The target was a response regulatory domain-containing protein from Bradyrhizobium. The site was a largely hydrophobic helix face with acidic residues toward one end, together with a neighboring loop, and the binder was a nanobody (VHH).

Target sequence: MADGLSVFLVEDEALIRMMIADMVEELGHHVVAEADNVRDASAFAMTAQYDLAILDINLMGVYVDPVADLIERRGKPFLFATGYGPELLPSLLRRRPILRKPIAMDQLKAMIDSMFPERSAKVPS

Starting nanobody: QLQLVESGGGLVQAGGSMRLSCAASRNISNYAFGWHRQAPGKQRELVAKISNKRSDYADSVKGRFTISRDNTKNTVYLQMNSLKVEDTAVYYCAALDADTQITYWGQGTQVTVSS

All structures and effects on binding described here came from computational prediction, and none was measured at the bench. Residues are numbered sequentially along each chain, without an antibody numbering scheme.

In the starting model, CDR2 lay along the helix, with binder K49 and S51 against target M18, binder R54 salt-bridged to target D22, and binder K53 to target E26. Framework L46 touched target A14, while L96 and Q101 of CDR3 covered the stretch from target L15 to the loop. Each mutant was made from, and compared with, the best design so far, called the template.

The first mutant was A32I+Q101I. Binder A32 in CDR1 had only grazed target L15, while Q101 lay against target M19, P102 and I103 and hydrogen-bonded to the I103 backbone. Predicted affinity was higher, and the mutant became the template. I32 packed against target L15, M18 and M19, I101 against I16, M19 and P102, and binder K49 now reached L15. Wider hydrophobic contact probably outweighed the lost hydrogen bond, though neither mutation could be credited alone.

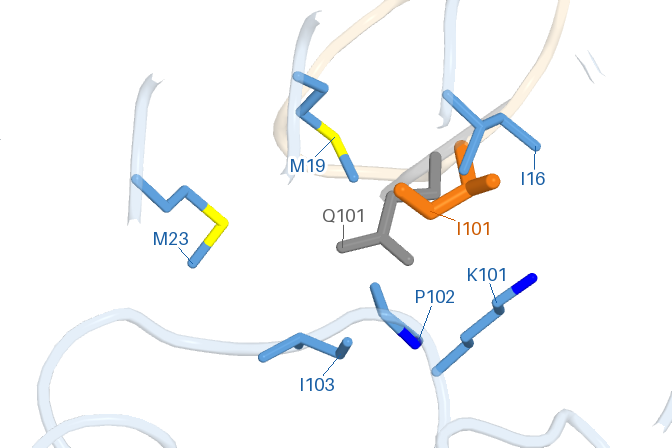
Q101I beside target I16, M19, M23, K101, P102 and I103, with the old side chain gray, the new one orange and target residues blue. Each close-up shows one of several predicted models, with close polar atoms joined by dashes; the discussion ignores those that don't recur across predictions.

S51N+S55F changed two CDR2 serines. S51 had rested on target M18 and hydrogen-bonded to D22, whereas S55 just brushed M18. Computed binding went down sharply, and the nanobody could not be placed with confidence. Asparagine may have been too long for the serine's hydrogen bond, or phenylalanine too bulky for its surroundings.

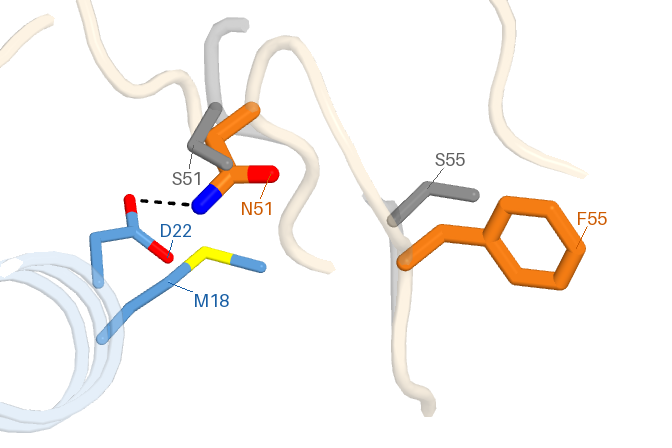
S51N+S55F with target M18 and D22.

K49F replaced a CDR2 lysine that lay across target A14, L15 and M18, close to the like charge of R17. The calculation strongly disfavored it and gave no reliable binding geometry. Removing a possible repulsion was apparently not enough to offset putting a rigid ring where a slender, flexible chain had been.

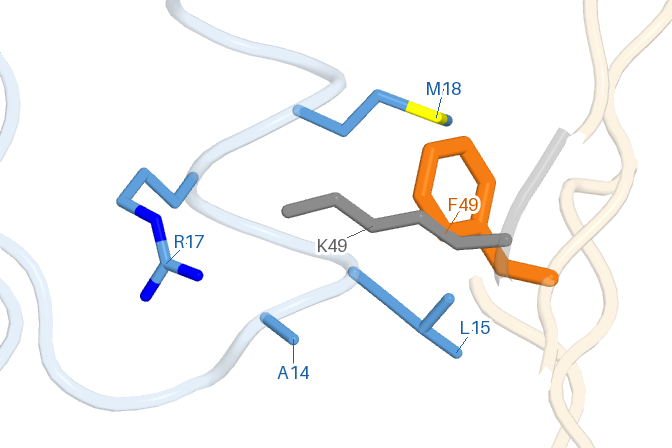
K49F with target A14, L15, R17 and M18.

Also in CDR2, I50Y+R54V altered an isoleucine in marginal contact with target M18 and an arginine that leaned on M18 while pairing with target D22. Predicted binding was far weaker, with no dependable model of the complex. Losing the salt bridge was a plausible cause, although the tyrosine could also have disturbed the nanobody's own packing.

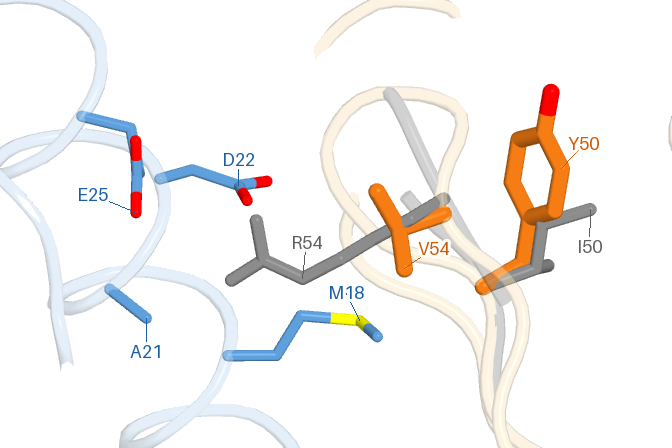
I50Y+R54V overlaid on the template's pose, with target M18, A21, D22 and E25.

D99T+T100E moved a negative charge one position along CDR3, where both original residues had skimmed target P102. The pair was predicted to impair binding. T99 still skimmed P102, E100 had no lasting target contact, and binder L96 lost its packing against target M19. This suggested that peripheral residues helped position the loop's hydrophobic contacts.

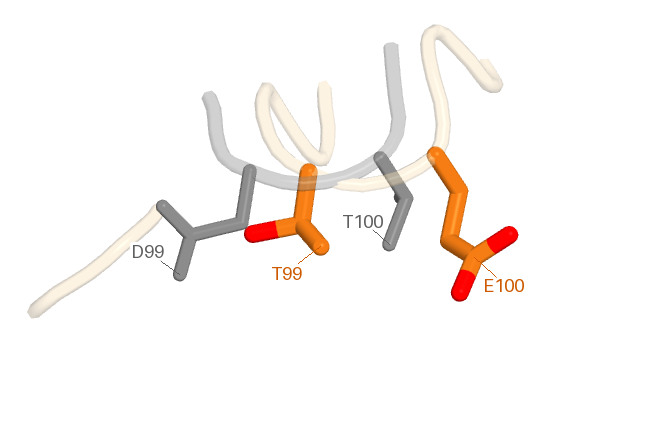
D99T+T100E, with no target residue near enough to be drawn.

In D56E+A98V, the CDR2 aspartate had scarcely reached target M18 and the CDR3 alanine had sat on target M19. Computed binding went up, and both mutations were carried forward. E56 packed against M18 despite approaching the like charge of target E34, V98 stayed on M19, and binder K49 gained a hydrogen bond to the backbone of target A14. The larger side chains may have fitted more closely around the two methionines, but their contributions were not separated.

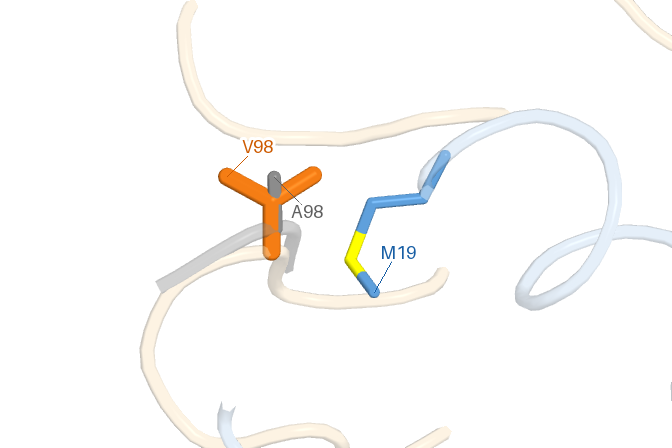
A98V with target M19.

K49L exchanged the lysine, which now had that backbone hydrogen bond as well as its packing on target A14, L15 and M18. Predicted affinity was lower. Leucine kept all three packing partners and removed the charge near target R17, but could not make the hydrogen bond. Lysine seemed to suit this spot by combining a narrow hydrocarbon stem with a polar tip.

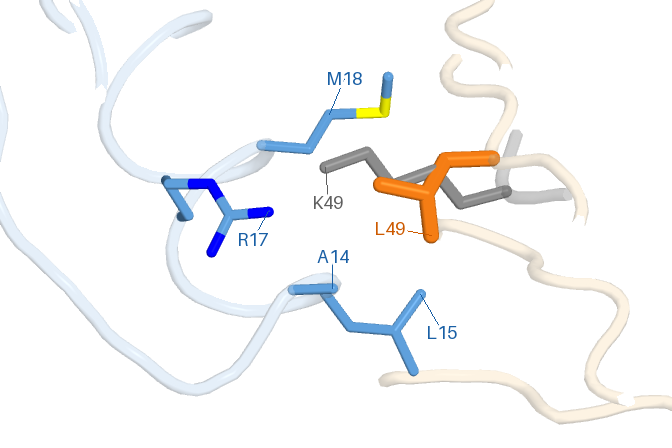
K49L beside target A14, L15, R17 and M18.

K49A+L96W shortened the same lysine and enlarged the CDR3 leucine that nestled against target L15, I16 and M19. This combination was predicted to impair binding severely, and no trustworthy pose emerged. Alanine could not supply the lysine's reach or hydrogen bond, and tryptophan may have crowded the helix.

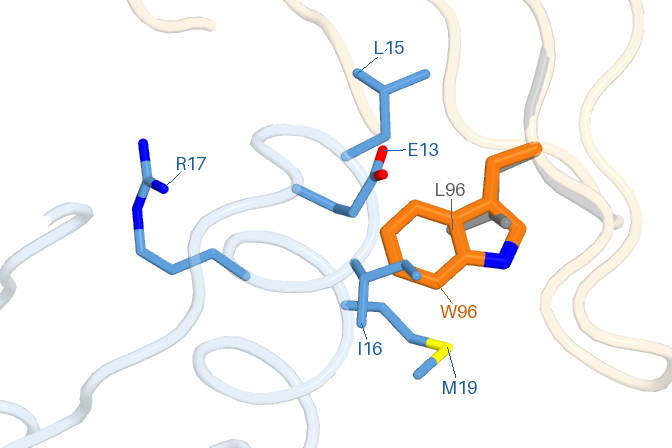
L96W overlaid on the template's pose, with target E13, L15, I16, R17 and M19.

I32V+S51T removed a methyl group from the residue touching target L15, M18 and M19, and added one to the serine contacting target M18 and D22. Predicted affinity was much lower, leaving the binding geometry uncertain. Valine might have left a gap, or threonine's branch might have obstructed the hydrogen bond to D22. Either would imply a fit with little tolerance even for conservative changes.

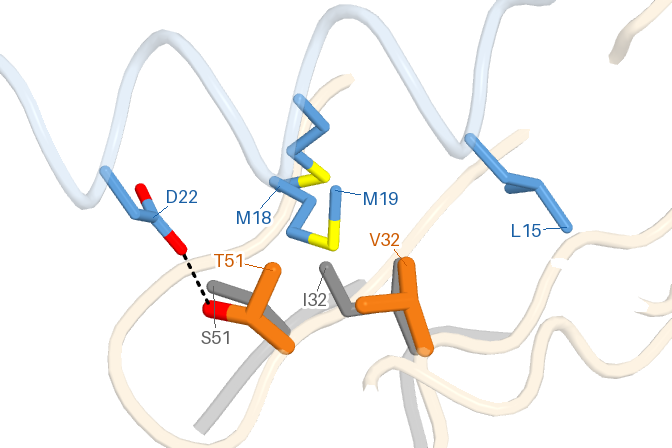
I32V+S51T with target L15, M18, M19 and D22.

L96W was then made alone, replacing the leucine on target L15, I16 and M19 while keeping binder K49. Computed binding dropped steeply, again without a credible pose. Tryptophan was therefore sufficient for a large predicted loss, probably because the indole did not fit against the helix. The earlier double mutant consequently said little about K49A itself.

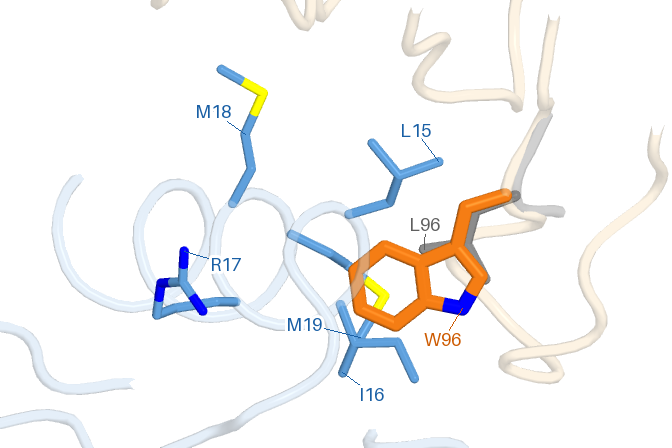
L96W laid onto the template's pose, with target L15, I16, R17, M18 and M19.

K49F+R54A removed two positive charges from CDR2, the lysine bonded to the target A14 backbone and the arginine paired with target D22. Both had also touched target M18. The mutant was heavily disfavored by the calculation, and its contacts could not be assigned. Since K49F alone had behaved similarly, the separate cost of losing the arginine remained unknown.

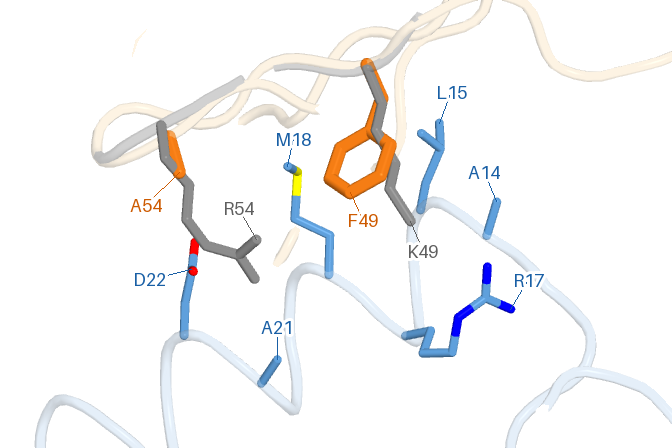
K49F+R54A on the template's pose, with target A14, L15, R17, M18, A21 and D22.

At the base of CDR3, A95V enlarged an alanine that had only glancing contact with target L15. Predicted binding was weaker. Valine touched L15 just as lightly, so the target contacts did not explain the result.

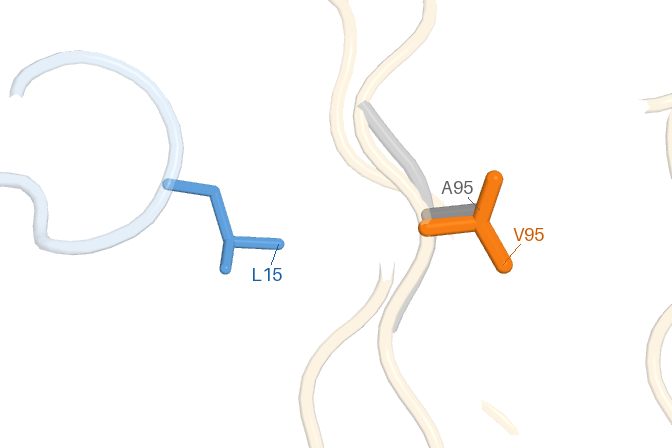
A95V with target L15.

F33L+S55T changed two fringe positions, CDR1 F33 just within reach of target L15 and CDR2 S55 just within reach of target M18. Computed binding went down. Both contacts stayed marginal and offered no explanation, though the phenylalanine may have been supporting the nanobody's own structure.

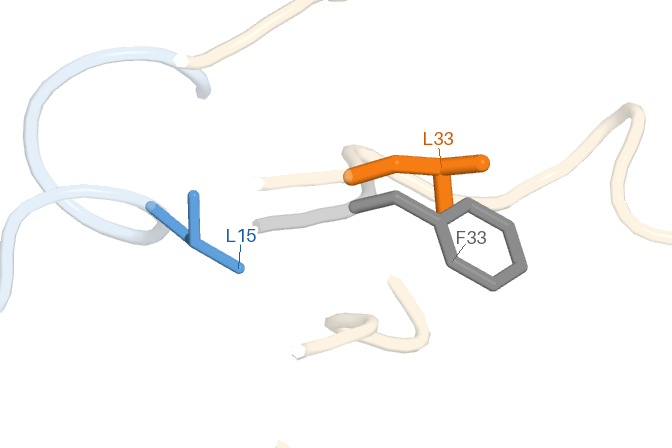
F33L with target L15.

L96V+I101R altered two hydrophobic CDR3 residues, the leucine on target L15, I16 and M19 and the isoleucine on target I16, M19 and P102. Predicted affinity was far lower. V96 kept L15 and I16 but lost M19, while R101 kept I16 and M19, lost P102 and formed a salt bridge with the target's D56. The new ion pair apparently could not repay the reduced packing and the cost of bringing a charge onto a nonpolar patch.

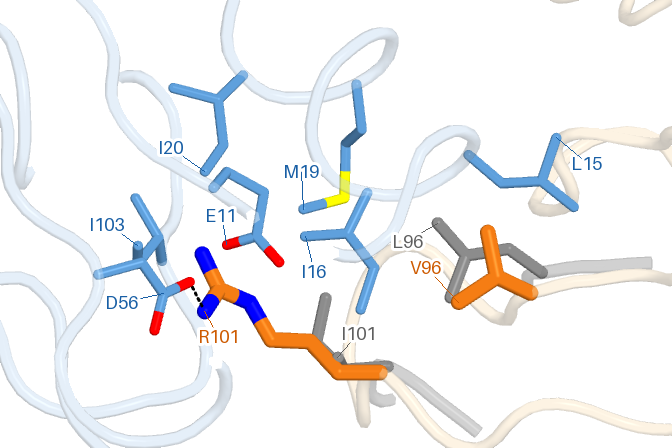
L96V+I101R with target E11, L15, I16, M19, I20, D56 and I103.

L96I+I101F replaced the same two residues, which shared target I16 and M19, with an isomer and an aromatic ring. Predicted binding was essentially unchanged, and the template was kept. I96 preserved the leucine's partners, and F101 added target K101 and I103 to those of the isoleucine. Both hydrophobic replacements may have been tolerated, or a gain at one position may have canceled a loss at the other.

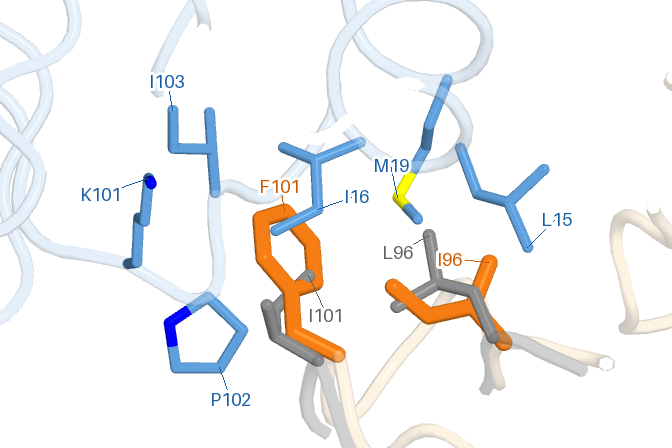
L96I+I101F with target L15, I16, M19, K101, P102 and I103.

K49W+R54M put uncharged residues in place of the lysine on target A14, L15 and M18 and the arginine on target M18 and D22. Much weaker binding was predicted, and the complex had no well-defined arrangement. Methionine could mimic the arginine's stem but not its salt bridge, and tryptophan probably posed the same problem of bulk as phenylalanine at binder position 49.

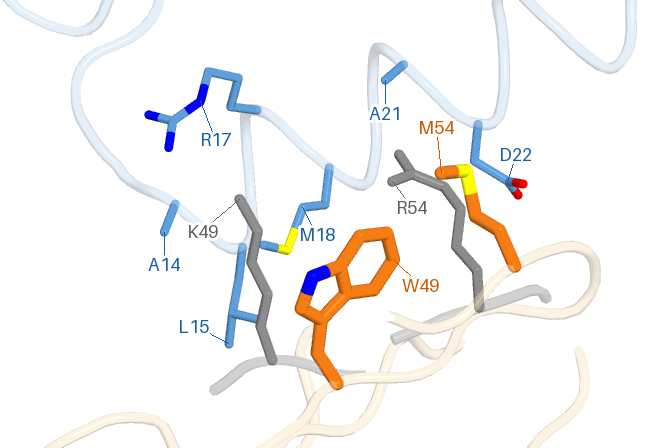
K49W+R54M with target A14, L15, R17, M18, A21 and D22.

I101M gave an unbranched side chain to the CDR3 position touching target I16, M19 and P102. It was favored by the calculation and entered the template. Methionine retained those contacts and also packed against target K101. Its length and flexibility probably let it follow the surface between helix and loop while keeping the contact nonpolar.

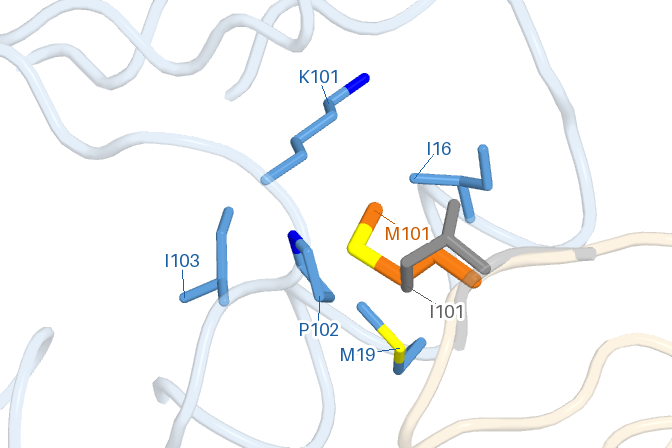
I101M with target I16, M19, K101, P102 and I103.

D97H swapped a CDR3 aspartate that had no persistent contact with the target. Computed binding stayed about level, so the mutation was not adopted. Histidine did not engage the target either, consistent with a side chain outside the interface.

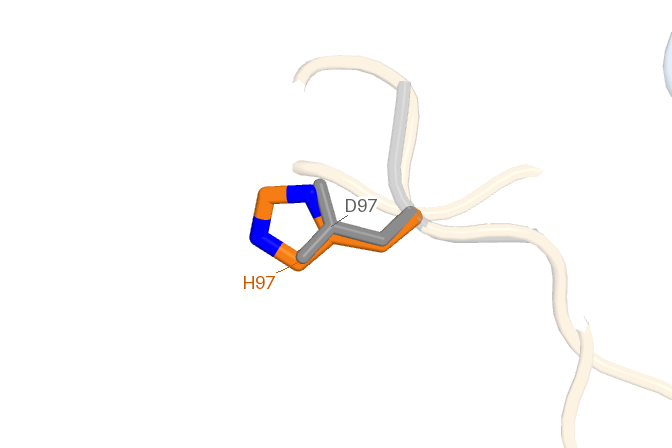
D97H, with no target residue within drawing distance.

G34I introduced a branched side chain at a CDR1 glycine that had lightly brushed target L15. It was predicted to impair binding greatly, and the nanobody's placement became unreliable. The absence of a side chain had perhaps left room for L15 or for neighboring binder residues.

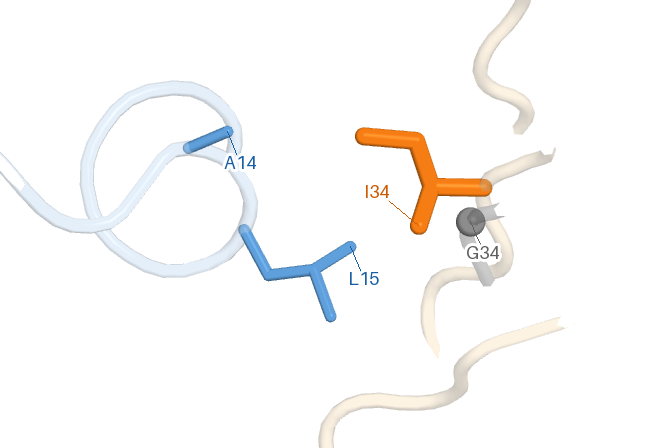
G34I with target A14 and L15.

The best design overall was the template carrying A32I+D56E+A98V+Q101M relative to the start, and its predicted binding was far stronger than that of the starting nanobody.

Final sequence: QLQLVESGGGLVQAGGSMRLSCAASRNISNYIFGWHRQAPGKQRELVAKISNKRSEYADSVKGRFTISRDNTKNTVYLQMNSLKVEDTAVYYCAALDVDTMITYWGQGTQVTVSS

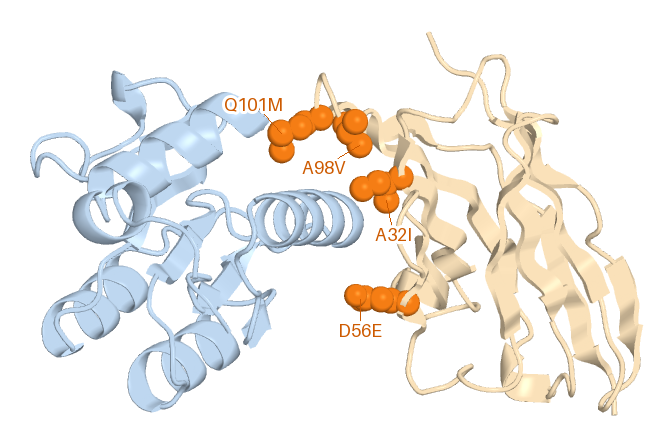
The whole final complex, with the target pale blue, the binder pale orange and side chains that differ from the start as orange spheres.

Taken together, the predictions favored a binder that covered target L15, I16, M18 and M19 with medium-sized hydrophobic side chains. In the confidently modeled final interface, binder I32, L96 and V98 did this, L46 touched target A14, and a flexible M101 extended the contact to target K101 and P102. CDR2 supplied side chains that combined packing with polar bonds: K49 to the backbone of target A14, a small S51 and a positive R54 to target D22, and K53 to target E26. Binder E56 added packing on target M18. Single mutants directly supported the choices at binder positions 49, 96 and 101, whereas the others rested on paired mutations or, for L46 and K53, on modeled contacts alone.

The predictions disfavored aromatic residues or leucine at binder position 49, tryptophan at 96, and the larger side chains tried at G34 and A95. They also disfavored every pair that enlarged S51, removed R54 or put a charge at 101, as well as the paired changes at 99 and 100 and at 33 and 55. What they favored was a close nonpolar fit without excess bulk, with CDR2's hydrogen bonds and salt bridges left intact.